Target, a YopX protein domain-containing protein from Flavobacteriales (possibly one domain of it): MTVHDLVGSYSIEGSNQEESSLPTYHGILTLSVDENNRIIAQWMIGEHQQNGTGFYKDQILVINFNYEGEDHTIYKGVAVYRCLNKDVLDGFWSEKHGNPLYLGSEYCERIQHSKILN
Starting binder, an antibody Fv with heavy and light chains: VH: QVQLVQSGAEVKKPGASVKVSCRASGYTIDDYGMSWVRQAPGQGLEWMGWIFPILDYADYSQKLQGRVTMTTDTSTNTVYMELRTLQSDDTAVYYCARGRKFNGDTSSSTAFDVWGQGTTVTVSS VL: DVVMTQSPLSLPVTLGQPASISCRSSQSVLFGFPHLYLNWFQQGPGQSPRRLIYKASNRDSGVPDRFSGSGSGTDFTLKISRVEAEDVGVYYCMQLLYLPYTFGGGTKVEIK

Predicted structure:
């Protein structure tokens, strides 16, 4: 499996960096590959959107994500996924401003869409 | 000017289905999500689900899973919501509302900024 | 589901006086600090909802500056500094972070 096999959009379900895994959030993760075979990621979680860049090796996908606050401060974190196959990613994440005692979780399943495949 | 125009009122019997249309003008539906929200008489607002036409992907509230289908026709810039197996407690005004731009800028928000005029669906025996 | 609790349910006001509406969420709607995924809507009699405030404090274009929103991750307030006759209607808060999206029960503003 290569980094190009990961390209596409995934429905996601995750939990925040908190003691309880509830409530879960839902959204969409879109992955693409740049000219240097690096991962480019975009999340849409409810109305929240964030971006990332990363890499894939040996069934592990690592993405450094960021988003800009309304004060133009850049907030950062990292997401790590085990790629169970090209359609299923099982991961966890942590951001700098989150509680360091806990990890967020994120489970991803590939979306089938005819418009993107043409 | 962005507008959402919905199909007209419907009267249905229990067990029937209804399909409500929502035609967009002033933008193309391909780049945006679309939500459906309903309001029973004298009650509050209930989100039903959303569709993202560019992904050919819809997600529905668990309460309605299995009874609702959202579809699009990009040639007419229209979104449809079909609710099946109607019961009397499905009597409501049904609204479409624009969602966020797919892969849009984090700083902007189109979510629920424009609503259709509403479609009254009455389910009576 | 995230429960959104509004108070009061009914708010009779004298024209020209301030009004204040409270909304509390059962979970924080803060994601991607400092973004608060909470909107406010106004619905006049027989009309569709109209968005007033997005991300807790941002007024939509064309919304008068007598409307203001504020809050934290769970506690939010919509204020009308001087109520006018056109402000009559039901006001709803909505969280837009967790699916299903959920609305508060509404606050009916009336002129007394």
């Amino acid at each position: 499996m290569t980094v190009h096999d990961l390209v596409g959009s995934y429905s996601i379900e995750g939990s925040n960096q908190e003691e309880s895994s509830l409530p879960t959030y839902h959204g969409i993760l879109t992955l693409s590959v740049d000219e240097n075979n690096r991962i480019i990621a975009q999340w849409m979680i409810g109305e929240h959107q964030q971006n990332g860049t990363g890499f894939y090796k040996d069934q592990i996908l690592v993405i450094n994500f960021n988003y800009e606050g309304e004060d133009h401060t850049i907030y950062k974190g990292v997401a790590v996924y085990r790629c169970l196959n090209k359609d299923v990613l099982d991961g966890f994440w942590s951001e700098k401003h989150g509680n360091p005692l806990y990890l967020g979780s994120e489970y991803c399943e590939r979306i089938q869409h005819s418009k993107i495949l043409n | 000017q962005v507008q959402l125009v919905q199909s007209g009122a419907e009267v249905k019997k229990p067990g029937a289905s209804v399909k409500v249309s929502c035609r967009a003008s002033g933008y193309t539906i391909d780049d945006y999500g679309m939500s459906w929200v309903r309001q029973a008489p004298g009650q509050g607002l209930e989100w039903m689900g959303w569709i993202f036409p560019i992904l050919d992907y819809a997600d529905y509230s668990q309460k309605l899973q299995g009874r609702v289908t959202m579809t699009t026709d990009t040639s007419t810039n229209t979104v449809y919501m079909e609710l099946r197996t109607l019961q009397s407690d499905d009597t409501a005004v049904y609204y479409c509302a624009r969602g966020r731009k797919f892969n849009g800028d984090t700083s902007s928000s189109t979510a629920f900024d424009v609503w259709g005029q509403g479609t009254t669906v009455t389910v009576s025996s | 589901d995230v429960v959104m609790t509004q108070s009061p349910l009914s708010l009779p006001v004298t024209l020209g006086q301030p009004a204040s509406i409270s909304c509390r969420s059962s979970q924080s709607v803060l994601f991607g600090f400092p973004h608060l995924y909470l909107n406010w809507f106004q619905q006049g009699p027989g009309q569709s909802p109209r968005r007033l405030i997005y991300k807790a404090s941002n007024r939509d274009s064309g919304v008068p500056d007598r409307f203001s929103g504020s809050g934290s991750g769970t506690d939010f307030t919509l204020k009308i500094s001087r109520v006018e006759a056109e402000d009559v209607g039901v006001y709803y808060c909505m969280q837009l972070l967790y699916l299903p999206y959920t609305f508060g029960g509404g606050t009916k503003v009336e002129i007394k």

Numbering runs sequentially along each chain, not by an antibody scheme. All structures here, and every gain, loss or tie, are computer predictions, not measurements.

The site is a strand surface edged by loops. Under the heavy chain lie the target's Ser9, Ser11, Ile28, Met44 and Ile111, a largely nonpolar patch with polar edges. Target Glu47, His48 and Gln49 run beneath the heavy chain's third loop, where heavy Arg100 reaches Glu47 and Gln49. The light chain covers target Asn16, Pro23, Tyr25 and His26, and its first loop extends toward target Glu68, Gly69 and Glu70.

Each variant below is built on the best design so far and compared with it.

## Variant 1: heavy T28S/K101E

With heavy T28S/K101E introduced, the predicted affinity of the binder for the target rises. Both substitutions carry forward. Residue 28, in CDR-H1, has no steady target contact as threonine or as serine. In CDR-H3, Lys101 also touches nothing steadily, and Glu101 only grazes target Met44. The new contacts come from heavy-chain neighbors: Ile54 and Phe102 reach target Ile116, and Thr74 hydrogen-bonds to target Lys115. The substituted residues' own contacts do not explain the gain.

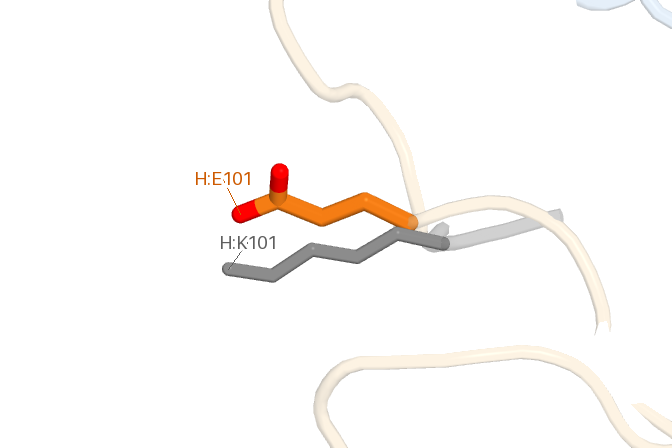
Heavy K101E in close-up, with the old side chain gray and the new one orange; target residues would be blue, but none is close enough to be drawn. Each close-up shows one of several predicted models, with close polar atoms joined by dashes; a bond that most other predictions lack is treated as absent in the text.

## Variant 2: light F31A/Y37F/Y98F

Assuming the binder acquires light F31A/Y37F/Y98F, the complex with the target is predicted to be as stable as before. The best design so far is unchanged. In CDR-L1, Phe31 lies against target Asn16, Ile45 and His48, while Ala31 makes only fleeting contacts. Phe37 keeps Tyr37's contacts with target Glu47 and His48 but loses the hydrogen bond to His48. In CDR-L3, Tyr98 contacts target Thr24 and Tyr25; Phe98 just brushes Thr24. One backbone hydrogen bond appears, from light Gly32 to target Glu95. The contacts do not show why so much trimming costs so little.

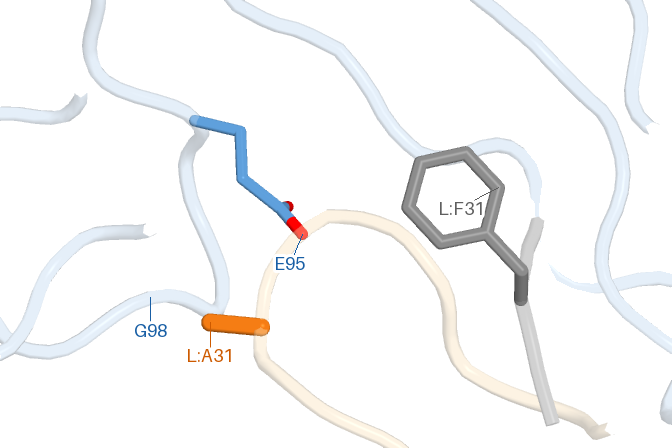
Light F31A in close-up, the old binder laid onto the new pose, with target Glu95 and Gly98.

## Variant 3: heavy L55Y/light P34G

Binding strength for the heavy L55Y/light P34G variant seems, by prediction, lower than for the running best. Neither substitution is kept. Heavy Leu55, in CDR-H2, sits among target Ser9, Ile28, Ile111 and Ile116; Tyr55 holds only the first two. Light Pro34, in CDR-L1, rests on target Gly69 and Tyr75, whereas Gly34 has no steady contact. Light Leu96 also loses its backbone pairing with target Glu47. The loss may reflect thinner nonpolar contact, but the pair does not show which substitution matters.

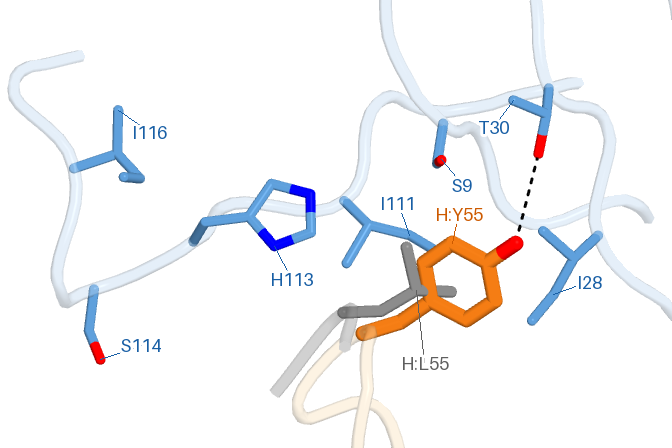
Heavy L55Y in close-up among target Ser9, Ile28, Thr30, Ile111, His113, Ser114 and Ile116.

## Variant 4: heavy R100G/light P34G/L99H

It seems that heavy R100G/light P34G/L99H, when placed in the running best, is predicted to be favorable to binding. All three carry forward. Heavy Arg100 touches target Met44 and Glu47 and hydrogen-bonds around Glu47, His48 and Gln49; Gly100 keeps one backbone hydrogen bond to Glu47. Light Gly34 now makes backbone hydrogen bonds to target Tyr67 and Glu70. In CDR-L3, Leu99 barely meets target His26, while His99 contacts it and hydrogen-bonds to it. A likely contributor is this new polar partner for His26, though the three changes are not separated.

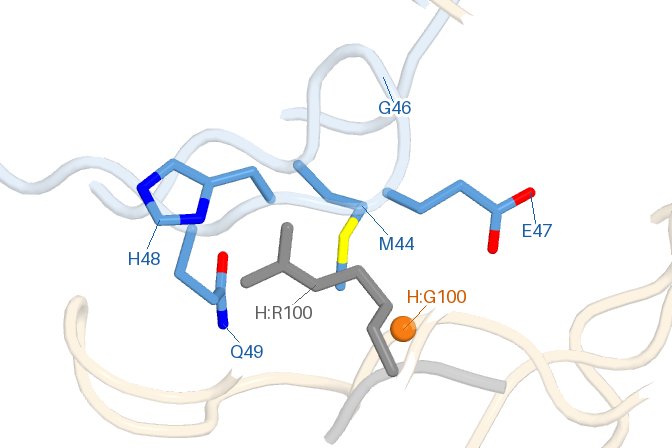
Heavy R100G in close-up, with target Met44, Gly46, Glu47, His48 and Gln49.

## Variant 5: heavy Y57F/light G34N

Binding to the target is what is examined for the heavy Y57F/light G34N variant, and the predicted result is a loss relative to the running best. The design reverts. In CDR-H2, Phe57 keeps Tyr57's contacts with target Ser11 and Ile111. At light 34, both of glycine's backbone hydrogen bonds, to target Tyr67 and Glu70, disappear, and Asn34 instead rests on Gly69 and Tyr75. Asparagine plausibly costs binding because its new contacts include no replacement hydrogen bond.

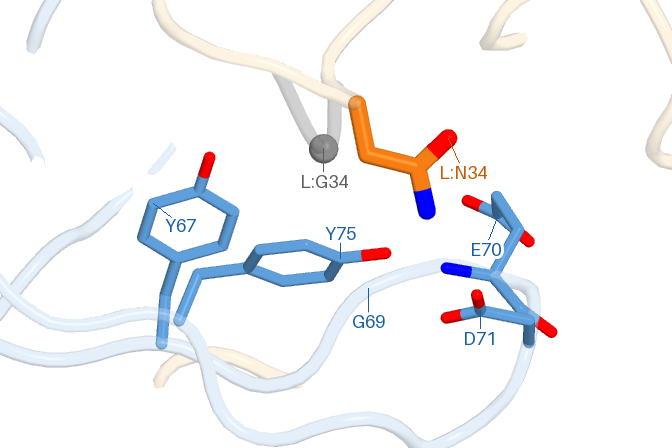
Light G34N in close-up, with target Tyr67, Gly69, Glu70, Asp71 and Tyr75.

## Variant 6: heavy D59S/G100Y/light L97G

With heavy D59S/G100Y/light L97G introduced, the affinity of the binder for the target is predicted to fall sharply. None is kept. Heavy Asp59, in CDR-H2, hydrogen-bonds to target His26; Ser59 has no steady contact. Heavy Tyr100 actually adds contact with target Gly46 and Glu47. Light Leu97 and Gly97 both touch the target only lightly, but nearby light Phe31 loses target Tyr25, Ile45 and Trp93. Losing an acidic partner for His26 may contribute, though the variant cannot assign the blame.

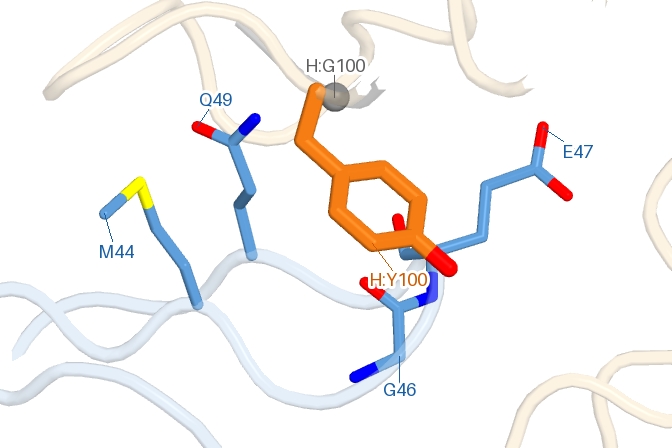
Heavy G100Y in close-up, with target Met44, Gly46, Glu47 and Gln49.

## Variant 7: heavy A111Y/light G34Y

Assuming the binder acquires heavy A111Y/light G34Y, the complex with the target is predicted to be about as stable as before. The best design so far stands. Heavy Ala111, in CDR-H3, rests on target Glu47, and Tyr111 extends that contact to Gly46. Light Tyr34 gives up glycine's backbone hydrogen bonds, but its side chain contacts Gly69, Glu70 and Tyr75 and hydrogen-bonds to the backbone of target Glu70 and Asp71. These new polar contacts may offset the lost ones, as asparagine's did not.

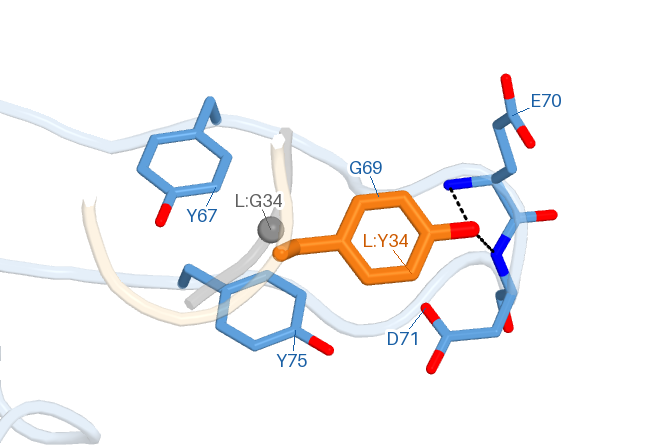
Light G34Y in close-up, with target Tyr67, Gly69, Glu70, Asp71 and Tyr75.

## Variant 8: heavy L55Y/S109D/light D60S

Binding strength for the heavy L55Y/S109D/light D60S variant seems, by prediction, higher than for the running best. All three carry forward. Heavy Tyr55 keeps Leu55's contacts with target Ser9, Ile28 and Ile116 and gives up Ile111. Heavy 109, in CDR-H3, and light 60, in CDR-L2, have no steady target contact before or after. Heavy Tyr57 gains target Ile28, and heavy Asn103 gains a backbone hydrogen bond to Gln49. Tyrosine may suit this mixed patch because it is both aromatic and polar, but L55Y also appears in a weaker variant, so its own effect is unsettled.

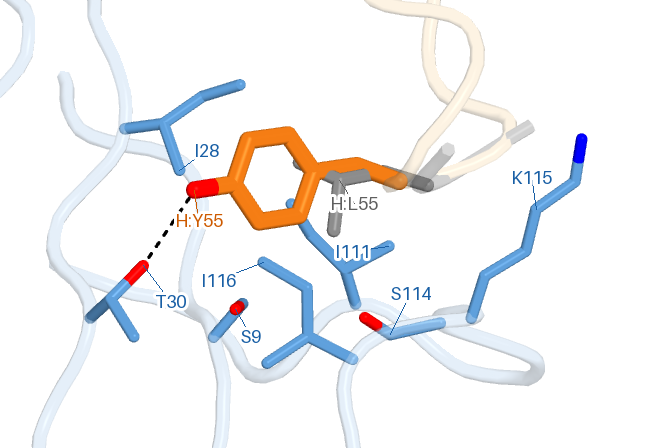
Heavy L55Y in close-up, with target Ser9, Ile28, Thr30, Ile111, Ser114, Lys115 and Ile116.

## Variant 9: heavy Y57A/light G34I

It seems that heavy Y57A/light G34I, when placed in the running best, is predicted to be strongly unfavorable to binding. Neither is kept. Heavy Tyr57 spans target Ser11, Ile28 and Ile111; Ala57 merely grazes the two isoleucines. Light Ile34 gains contact with target Tyr67 and Tyr75 but loses glycine's backbone hydrogen bond to Tyr67. Removing the large aromatic side chain at heavy 57 is a plausible main cost, although Ile34 may share it.

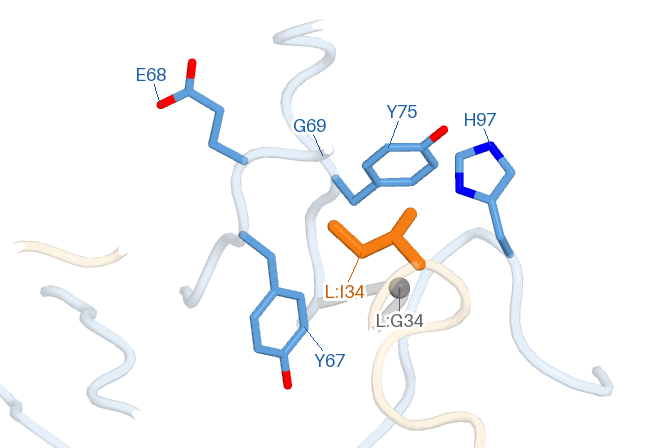
Light G34I in close-up, with target Tyr67, Glu68, Gly69, Tyr75 and His97.

## Variant 10: heavy G99V/light G32S

Binding to the target is what is examined for the heavy G99V/light G32S variant, and the predicted result is a large loss relative to the running best. Both are dropped. Heavy Gly99, in CDR-H3, brushes target Glu47, while Val99 has no steady contact. Light Ser32, in CDR-L1, looks better connected than Gly32: it hydrogen-bonds to target Asn16 and rests on Trp93 and Glu95. Those gains do not rescue the prediction. Valine's added bulk may disturb the heavy loop, but the contacts do not prove it.

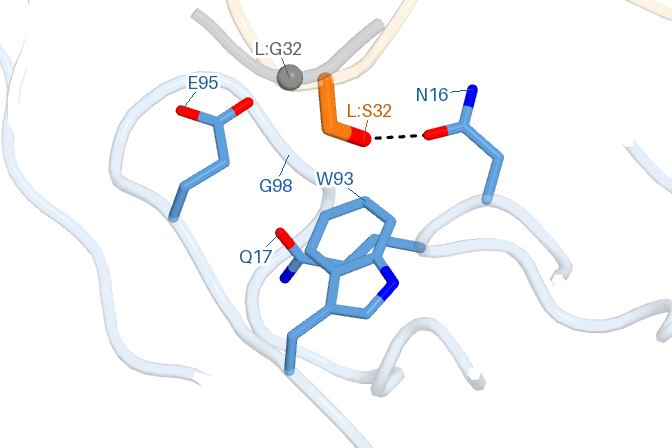
Light G32S in close-up, with target Asn16, Gln17, Trp93, Glu95 and Gly98.

## Variant 11: heavy Y57F/light S28V

With heavy Y57F/light S28V introduced, the predicted affinity of the binder for the target holds about steady. The best design so far is unchanged. Heavy Phe57 keeps all of Tyr57's contacts, with target Ser11, Ile28 and Ile111. Light residue 28, in CDR-L1, only skims target Glu18 as serine or valine. The aromatic ring common to tyrosine and phenylalanine probably matters more at heavy 57 than the hydroxyl.

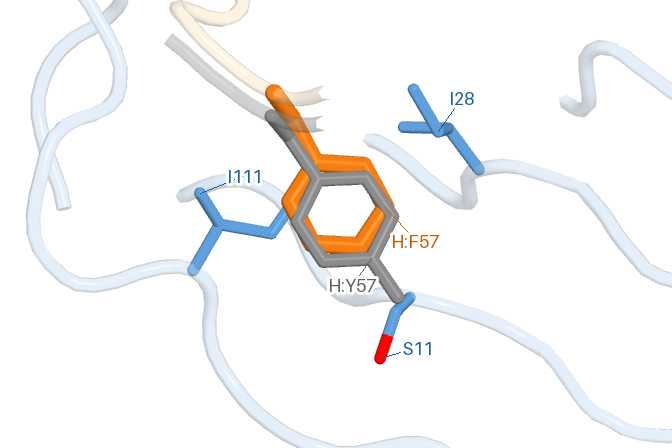
Heavy Y57F in close-up, with target Ser11, Ile28 and Ile111.

## Variant 12: heavy D56H/light F33S/Y98F

Assuming the binder acquires heavy D56H/light F33S/Y98F, the complex with the target is predicted to be far less stable. None is kept. Heavy His56, in CDR-H2, gains target His113 and Leu117, where Asp56 only grazed His113. Light Phe33, in CDR-L1, rests on target Gln50, Phe65 and Tyr67; Ser33 trades these for hydrogen bonds around Tyr67, Glu95 and His97. Light Phe98 loses Tyr98's hydrogen bond to Asn16. The heavy chain also loses Asp30's salt bridge and Ile54's backbone pairing with target Lys115. Swapping a large aromatic for a small polar residue at light 33 may hurt, but three changes are entangled.

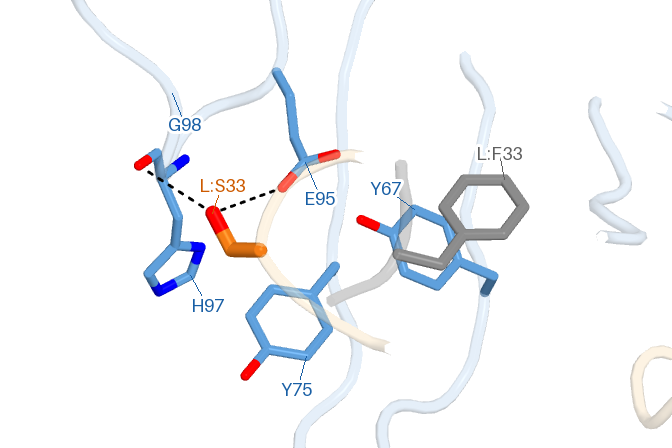
Light F33S in close-up, the old binder laid onto the new pose, with target Tyr67, Tyr75, Glu95, His97 and Gly98.

## Variant 13: heavy Y55D/light L30W/G32K

Binding strength for the heavy Y55D/light L30W/G32K variant seems, by prediction, lower than for the running best. All three are dropped. Heavy Asp55 leaves target Ser9, Ile28 and Ile116 for His113, and both heavy-chain links to Lys115 vanish again. The light chain gains: Trp30 adds target Glu95 and His97, and Lys32 forms a salt bridge with Glu106. A small charged side chain probably suits the isoleucines at heavy 55 poorly, and the light-chain gains do not compensate.

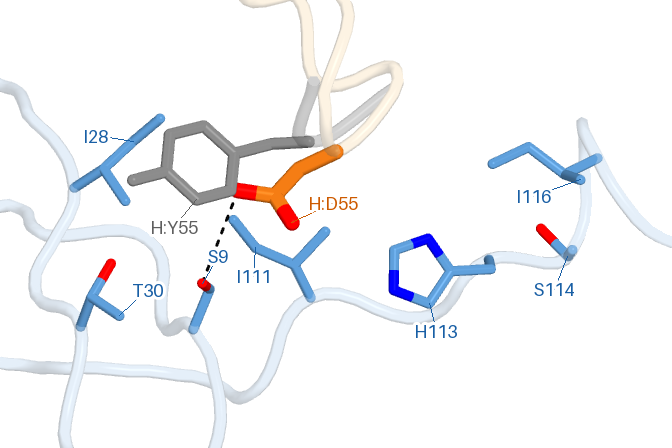
Heavy Y55D in close-up, with target Ser9, Ile28, Thr30, Ile111, His113, Ser114 and Ile116.

## Variant 14: heavy Y55K/S108N/light Y98T

It seems that heavy Y55K/S108N/light Y98T, when placed in the running best, is predicted to be strongly unfavorable to binding. None is kept. Heavy Lys55 swaps Tyr55's contacts for target Thr30 alone. Heavy 108, in CDR-H3, goes from a glancing touch on His48 to no steady contact. Light Thr98 loses target Asn16, Pro23 and Tyr25, though it hydrogen-bonds to the backbone of Thr24 and touches His26. The links to Lys115 are lost here too. Replacing an aromatic with a charged chain beside isoleucines is a likely cost, shared to an unknown degree with Y98T.

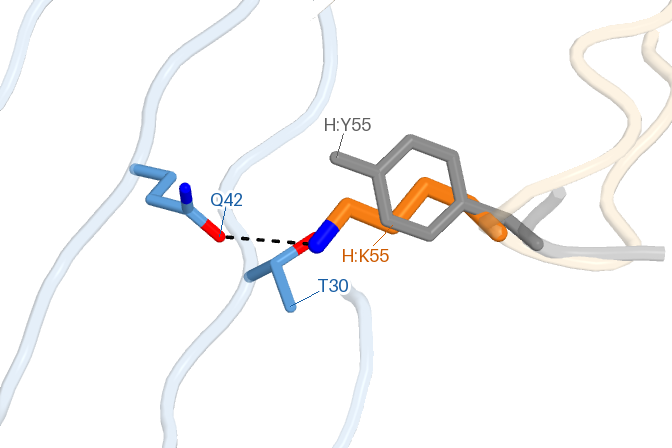
Heavy Y55K in close-up, the old binder laid onto the new pose, with target Thr30 and Gln42.

## The best design and what the target wants

The best design overall is the one reached with heavy L55Y/S109D/light D60S, predicted to bind far better than the start. It carries heavy T28S/L55Y/R100G/K101E/S109D and light P34G/D60S/L99H.
Best design: VH: QVQLVQSGAEVKKPGASVKVSCRASGYSIDDYGMSWVRQAPGQGLEWMGWIFPIYDYADYSQKLQGRVTMTTDTSTNTVYMELRTLQSDDTAVYYCARGGEFNGDTSSDTAFDVWGQGTTVTVSS VL: DVVMTQSPLSLPVTLGQPASISCRSSQSVLFGFGHLYLNWFQQGPGQSPRRLIYKASNRSSGVPDRFSGSGSGTDFTLKISRVEAEDVGVYYCMQLLYHPYTFGGGTKVEIK

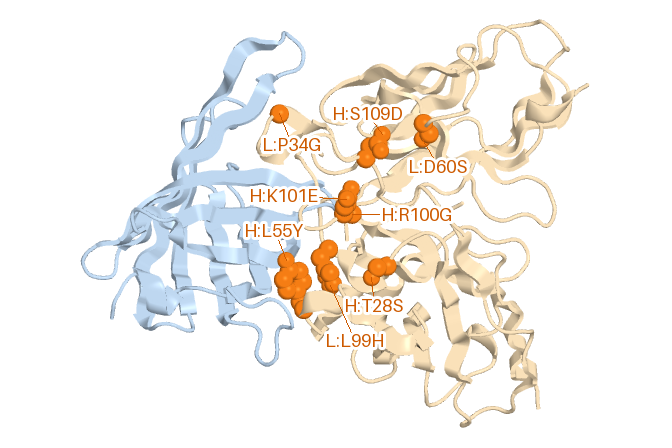
The whole final complex, target pale blue and binder pale orange, with side chains that differ from the start as orange spheres.

The predictions favor an aromatic patch on the heavy chain's second loop. At heavy 57, tyrosine or phenylalanine serves target Ser11, Ile28 and Ile111, and alanine appears in a large loss. At heavy 55, tyrosine is in the best design, while aspartate and lysine both appear in losing variants; charge there is best avoided. Heavy Asp59 is worth keeping for target His26, as are Asp30 and Ile54 for Lys115, though none of these is tested alone.

In the heavy chain's third loop, glycine at 100 is compatible with a backbone hydrogen bond to target Glu47, and neither arginine nor tyrosine shows a proven advantage. Gly99 is best left alone.

On the light chain, glycine at 34 keeps a backbone hydrogen bond to target Tyr67. Tyrosine is tolerated there in one pairing, while asparagine and isoleucine appear only in losses. His99 offers His26 a polar, aromatic partner. Phe33 favors a large aromatic, with the doubt that serine was tried only in company. Tyr98 is less clear: phenylalanine appears in both a tie and a large loss, and threonine in a large loss. Above all, added contacts at the light chain's edge do not make up for a disturbed heavy-chain patch.